Q: The target is an ArsR family transcriptional regulator from Cryobacterium: MTEMLPEPLPVPPPGPTDAPGKPWTFLTHHAHLLLAIAGNPDARVQELADTVGVSSRAALSIMADLVKAGYIRRERVGRRNHYSIERNRPFRHPSTAAHSVDEMIAAFSTFAPPPRSV

The starting minibinder is: ETTQERFERELDRDHAWYTATIRRKLAAGEITQQQANDLGDLGADAFFAAAIQDTPEAKLAALRAEMRGLRRALQ

Predicted structure:
């Protein structure tokens, strides 16, 4: 009855041997980049790339997709770029299009107080 | 090699070279920290201007054009 222990994560087929198959994640790189921007709107491209775990080239491509789709705006502020997020914009996939990206950002914010029970 | 693959390869190469060159000049005292920051921001704008283009051919052409300007800025 009390066999529940804090365990090391039961390892799916090991990451270093992921060559035979791909690991999967719940969120795409686009979602991770958006979350990284929300946490650091003045980040340099290299910092965003490191956070997401992709090359700087891939981060630039993802950023361009998000700008073109209207999820982020890239503005020059003085000598730096600042990113602002269109938080009220809905998700692209029809299964989640009733929800805005703000709902994802709020759920993963490290600076928000823990939600109280509703 | 597709044009998109060539763009990706050249962007990776040019970004790495540009970043390394700024770091080297800063370490050698050839530029100040403020100049290094300004050059970094200039590079970010240039690489993004290439990445936002609509086709692989436009991306590659824009990258090559932007790199001419970035090389001049490092002189």
């Amino acid at each position: 009855m009390t066999e529940m222990l804090p365990e090391p994560l039961p390892v799916p087929p090991p990451g270093p041997t992921d060559a035979p198959g791909k690991p999967w994640t719940f969120l795409t790189h686009h979602a991770h980049l958006l979350l990284a921007i929300a946490g650091n709107p003045d980040a340099r491209v290299q910092e965003l790339a490191d956070t997401v775990g992709v090359s700087s080239r891939a981060a630039l491509s993802i950023m361009a997709d998000l700008v073109k789709a209207g999820y982020i705006r890239r503005e020059r502020v003085g000598r730096r770029n600042h990113y602002s997020i269109e938080r009220n914009r809905p998700f692209r996939h029809p299964s989640t299009a009733a929800h805005s990206v703000d709902e994802m950002i709020a759920a993963f914010s490290t600076f928000a107080p823990p939600p109280r029970s509703v | 090699e597709t044009t998109q693959e060539r763009f990706e390869r050249e962007l990776d190469r040019d970004h790495a070279w540009y970043t390394a060159t700024i770091r080297r000049k800063l370490a050698a005292g050839e530029i100040t920290q403020q100049q290094a920051n300004d050059l970094g921001d200039l590079g970010a704008d240039a690489f993004f201007a290439a990445a936002i283009q609509d086709t692989p051919e436009a991306k590659l052409a824009a990258l090559r054009a932007e790199m001419r300007g970035l090389r001049r800025a490092l002189q």

A: All structures and binding effects discussed here are predicted rather than measured.

Q: What impact does H15R, in the binder's first helix, have on binding strength?

A: Predicted strength falls sharply. His15 rests against target Ser56, and with arginine no reliable binding pose emerges. A long cation may be repelled by target Arg57.

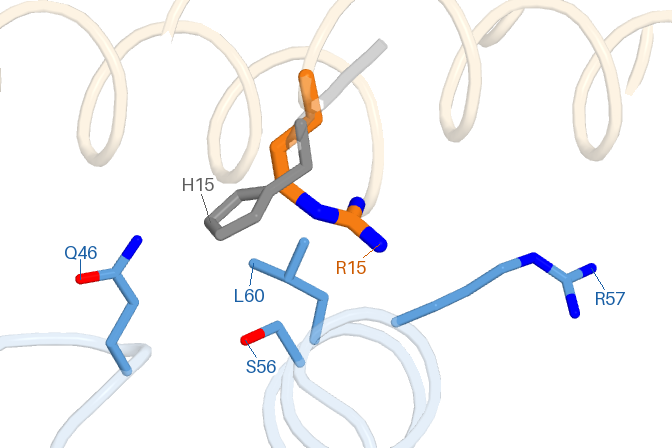
H15R is shown near target Ser56 and Arg57, with the old side chain gray, the new one orange and target residues blue. The close-ups each come from a single predicted structure, whose polar contacts are dashed; the text follows the consensus of the predictions, so the two can differ.

Q: Which way does affinity move with H15S?

A: Predicted affinity stays about level, so the start remains the incumbent. Serine makes no lasting target contact, suggesting that histidine's contribution is small.

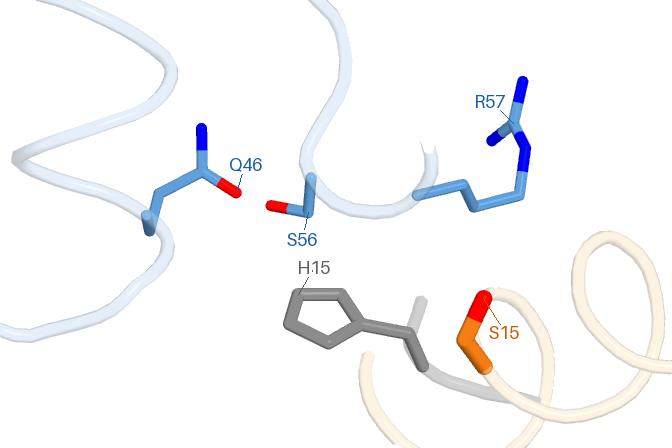
H15S is shown with target Gln46, Ser56 and Arg57.

Q: Predict how D12P, in the same helix, shifts affinity.

A: It likely drops steeply. Asp12 forms a salt bridge with target Arg57, and the variant has no convincing docked arrangement. Proline removes the charge and probably distorts the helix.

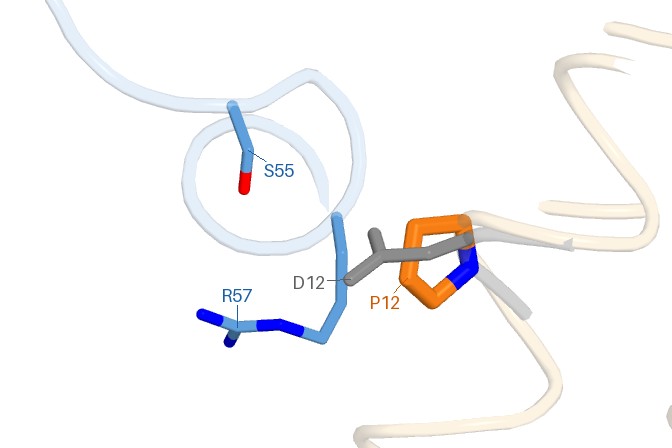
D12P is overlaid on the earlier pose, beside target Ser55 and Arg57.

Q: Is A44K, in the second helix, good or bad for binding?

A: Very bad, by prediction. Ala44 hydrogen-bonds through its backbone to target Arg74; with lysine, the binder's placement becomes uncertain. Charge repulsion from that arginine is a plausible cause.

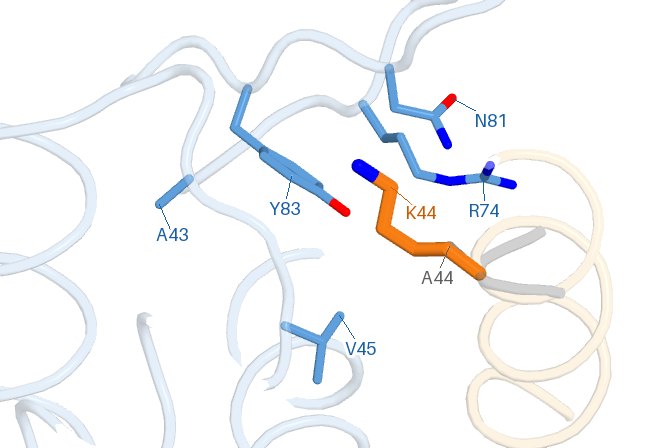
A44K is shown with target Val45, Arg74 and Tyr83.

Q: What does A44Y do to the strength of the complex?

A: It greatly strengthens the modelled complex, and this variant becomes the incumbent. In place of the backbone bond, Tyr44 lies against target Val45 and Leu60 and hydrogen-bonds to target Tyr83. Binder His15 and Asn37 gain hydrogen bonds to target Ser56 and Arg44, respectively, while binder Asp12 and Ile52 lose some packing. Covering nonpolar surface may help in this sequence context.

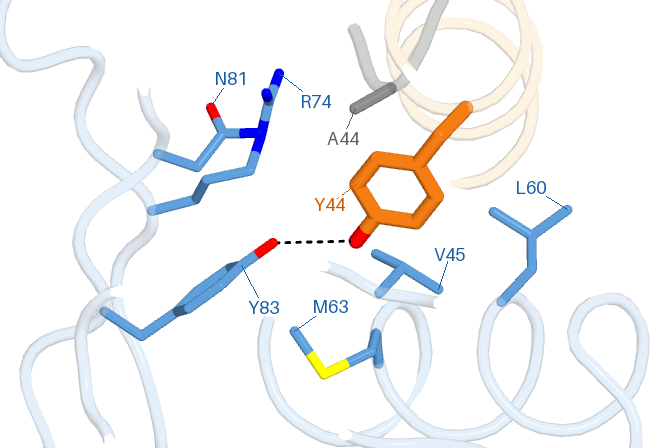
A44Y is shown with target Val45, Leu60 and Tyr83.

Q: Does N37Y, earlier in that helix, disrupt association?

A: No, predicted association is essentially unaffected, and Asn37 stays. Tyrosine still touches target Arg44 but loses the backbone hydrogen bond, so that bond seems dispensable.

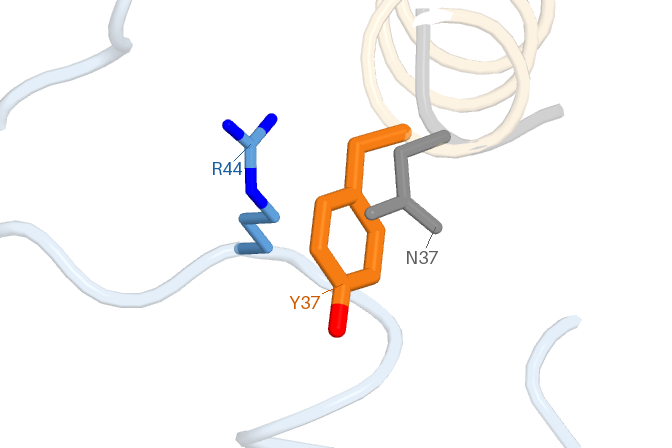
N37Y is shown beside target Arg44.

Q: How does F48Y affect binding strength?

A: Computed strength decreases greatly. Phe48, in the second helix, sits against target Leu60, Met63, Ala64, Val67 and Arg74, whereas tyrosine yields no dependable pose. This mostly nonpolar patch may lack room or a partner for the hydroxyl.

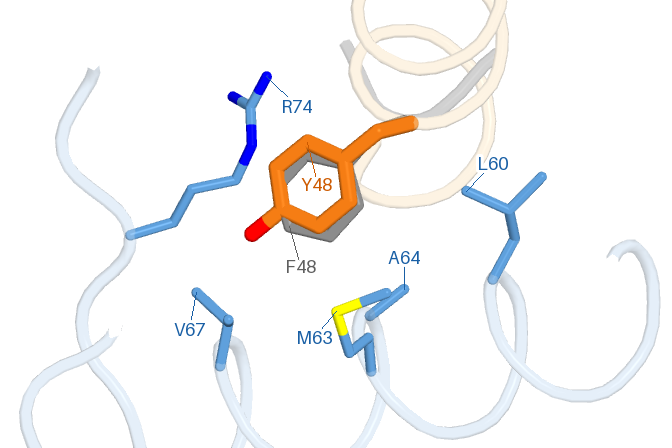
F48Y is shown with target Leu60, Met63 and Val67.

Q: Where does affinity go with D45W, one turn away?

A: Far downward, in the prediction. Asp45 forms salt bridges with target Arg74 and Arg76 and a hydrogen bond with target Asn81. Tryptophan merely leans on Arg74, apparently a poor substitute for those polar links.

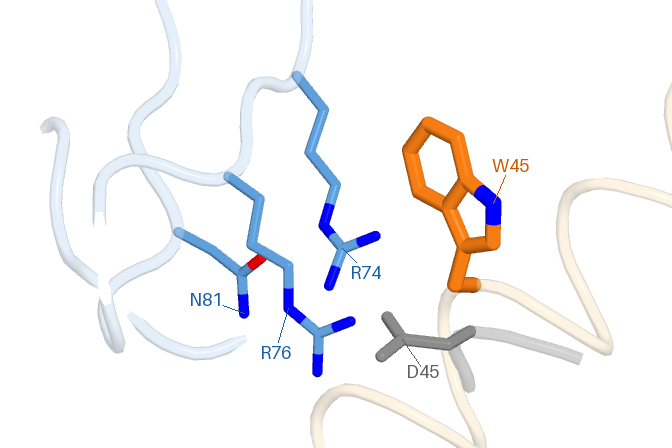
D45W is shown with target Arg74, Arg76 and Asn81.

Q: What shift in affinity should D12F bring?

A: A large drop is expected. Phenylalanine touches target Arg57 but cannot keep aspartate's salt bridge. Binder Glu8 also loses its bridge to that arginine, and binder Leu11 parts from target Arg57 and Leu60. Charge pairing probably holds the first helix in place.

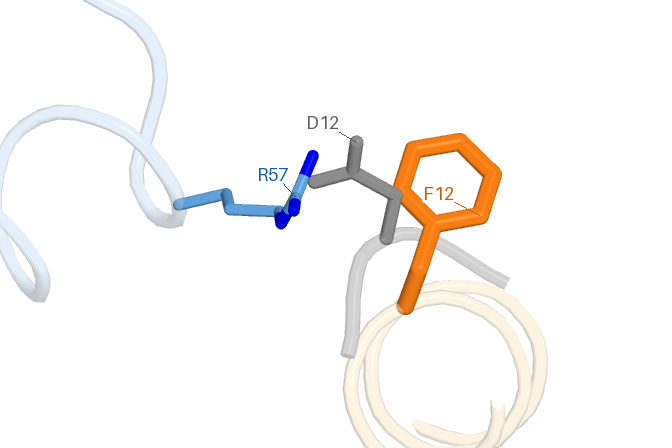
D12F is shown beside target Arg57.

Q: And D12W: good or bad for binding?

A: Bad; predicted binding falls a long way. The bridge to target Arg57 is gone, and no trustworthy pose remains. Together with proline and phenylalanine, this points to a need for the acid.

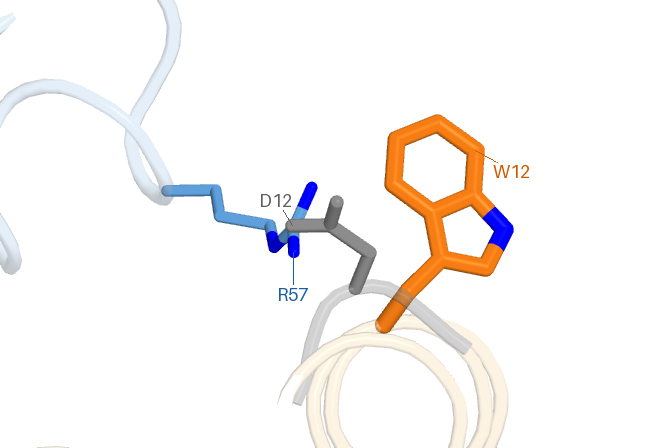
D12W is shown beside target Arg57.

Q: What does I52Y, at the end of the second helix, do to the complex?

A: It weakens the modelled complex considerably. Ile52 touches target Ala64, while tyrosine reaches target Val67 and Lys68, with a backbone hydrogen bond to the latter. Despite some new packing by the first helix, binder Leu11 loses target Leu60 and binder His15 loses its bond to target Ser56. The larger ring may alter how the binder sits.

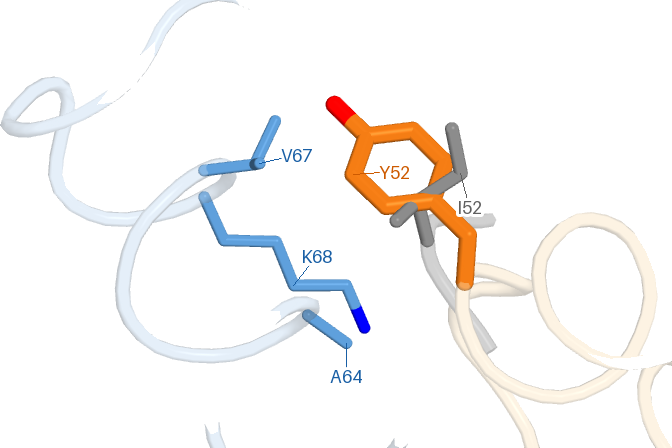
I52Y is shown with target Ala64, Val67 and Lys68.

Q: Does F48I disrupt association?

A: No, predicted association improves, and F48I joins A44Y in the incumbent. Of phenylalanine's broad patch, isoleucine keeps only target Met63, but binder Tyr44 gains hydrogen bonds to target Gln46 and the backbone of target Ser56. A smaller nonpolar side chain may let its neighbors settle better.

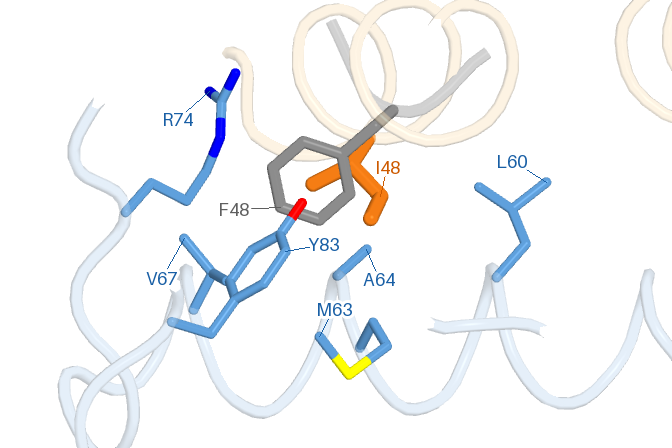
F48I is shown with target Leu60, Met63 and Val67.

Q: With Ile48 in place, what is the impact of D45W?

A: Predicted binding strength decreases. Tryptophan now spreads across target Met63, Val67, Arg74, Asn81 and Tyr83, but aspartate's salt bridges and hydrogen bond vanish, as does binder Tyr44's bond to target Gln46. The wider packing apparently fails to repay those losses.

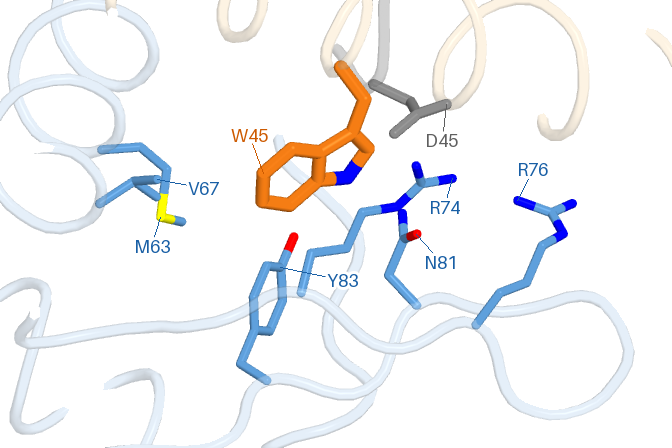
D45W is shown with target Met63, Arg74, Asn81 and Tyr83.

Q: Which way does affinity move with D54W, in the loop after the second helix?

A: Computed affinity moves steeply downward. Asp54 only grazes target Lys68, and tryptophan finds no stable partner. The binder shifts, and its Leu11, His15 and Asn37 lose contacts. Local contacts do not explain so large an effect.

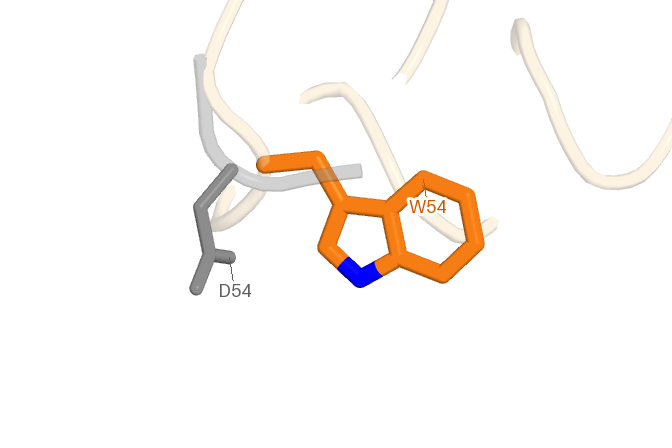
D54W is shown with the old binder overlaid on the new pose.

Q: Predict the direction for I48W.

A: Downward; affinity likely drops a great deal. Tryptophan extends from target Met63 over the patch phenylalanine covered, while binder Tyr44 trades its bonds to target Gln46 and Ser56 for target Tyr83. As with tyrosine here, excess bulk is a plausible problem.

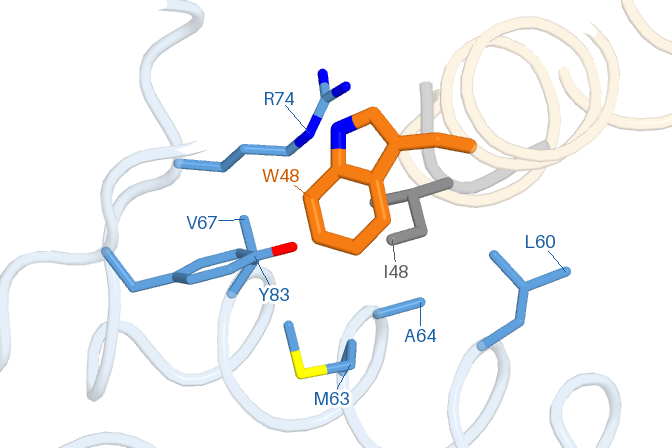
I48W is shown with target Leu60, Met63 and Tyr83.

Q: Is A49N, next door, good or bad for binding?

A: Good; predicted affinity rises, and the incumbent takes on A49N. Both residues only brush target Arg74, so any benefit looks indirect. Binder Asp41 gains contact with target Arg80, and binder Asp45 exchanges its salt bridges for hydrogen bonds to target Tyr83 and the backbone of target Asn81. Binder Tyr44 loses its bond to the backbone of target Ser56.

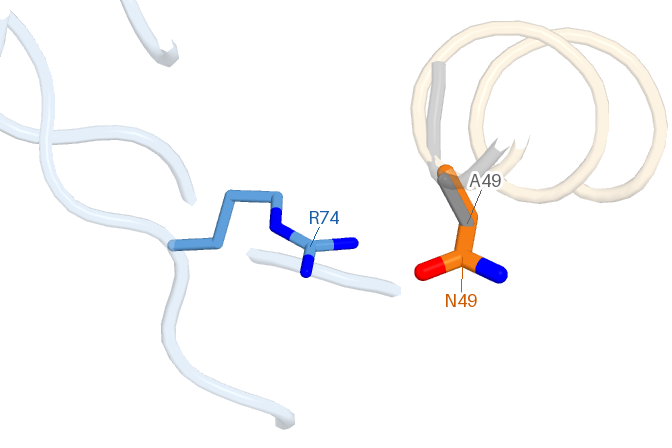
A49N is shown beside target Arg74.

Q: What does the reversion Y44A do to the complex?

A: Nothing notable to its predicted strength, and the incumbent keeps Tyr44. Alanine retains target Val45 but gives up target Gln46, Ser56 and Leu60, and binder Leu11 also loses Leu60. The contacts do not explain this tolerance; with Ile48 and Asn49 present, the binder may depend less on the ring.

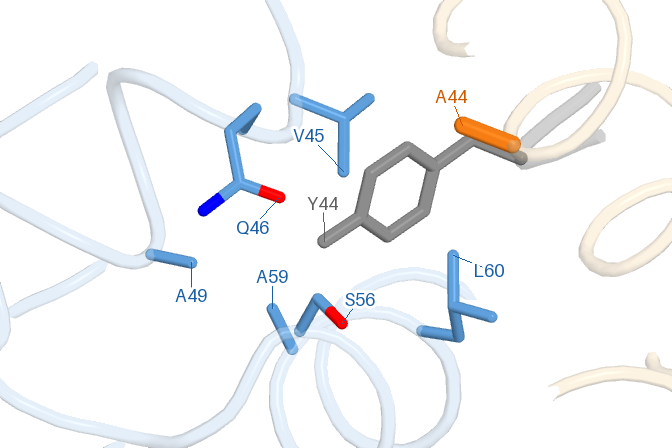
Y44A is shown with target Val45, Gln46, Ser56 and Leu60.

Q: Does I48Q disrupt association?

A: Yes, modelled association weakens. In the incumbent, Ile48 nestles against target Leu60, Met63 and Tyr83. Glutamine keeps some packing and hydrogen-bonds to the target backbone at Leu60 and Ala64, but binder Leu11, Asp41 and Tyr44 lose contacts as others form nearby. Burying an amide here probably costs more than its bonds return.

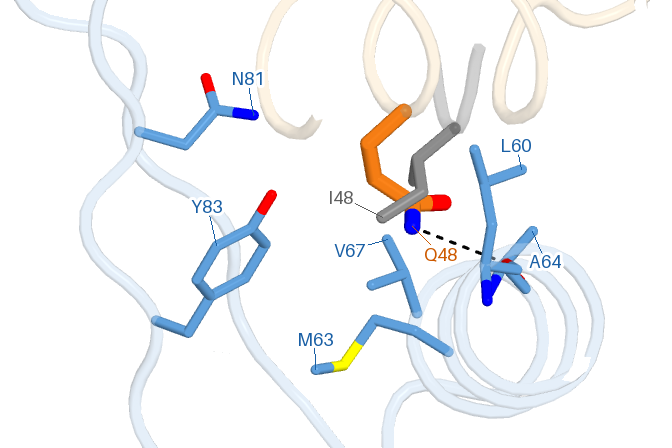
I48Q is shown with target Leu60, Met63, Ala64 and Tyr83.

Q: Which variant ranks best overall?

A: A44Y/F48I/A49N, with a confidently modelled interface and far better predicted binding than the start: ETTQERFERELDRDHAWYTATIRRKLAAGEITQQQANDLGDLGYDAFINAAIQDTPEAKLAALRAEMRGLRRALQ

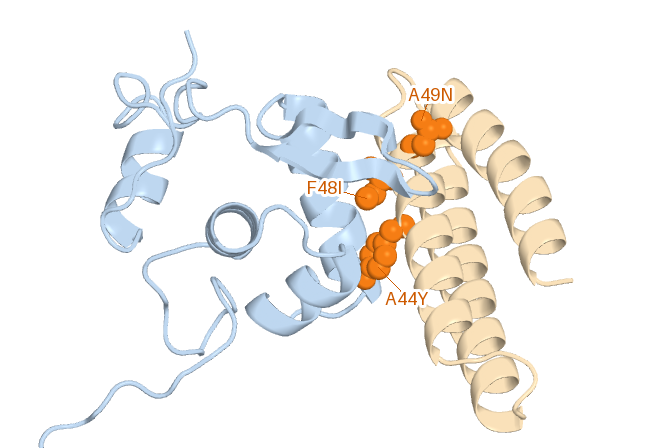
The final complex is shown with the target pale blue, the binder pale orange and the side chains of A44Y/F48I/A49N as orange spheres.

Q: What does this target want from a binder?

A: The predictions favor a nonpolar center bordered by acidic and polar side chains. Binder Leu11, Phe47, Ile48 and Ile52 cover the target helix around Leu60, Met63, Ala64 and Val67, with a compact hydrophobic residue preferred at 48. Around them, binder Asp12 pairs with target Arg57, binder Asp41 with target Arg44, and binder Asp45 hydrogen-bonds to target Asn81 and Tyr83.

On the binder, asparagine is favored over alanine at 49. Tyrosine at 44 helps greatly in the starting context, although alanine does about as well in the final one. Position 15 tolerates serine, and 37 tolerates tyrosine.

The predictions disfavor positive charge at binder positions 15 and 44, proline or aromatics in place of Asp12, tryptophan at 45 or 54, tyrosine at 52, and oversized or polar residues at 48. Touching more of the target does not by itself improve predicted binding.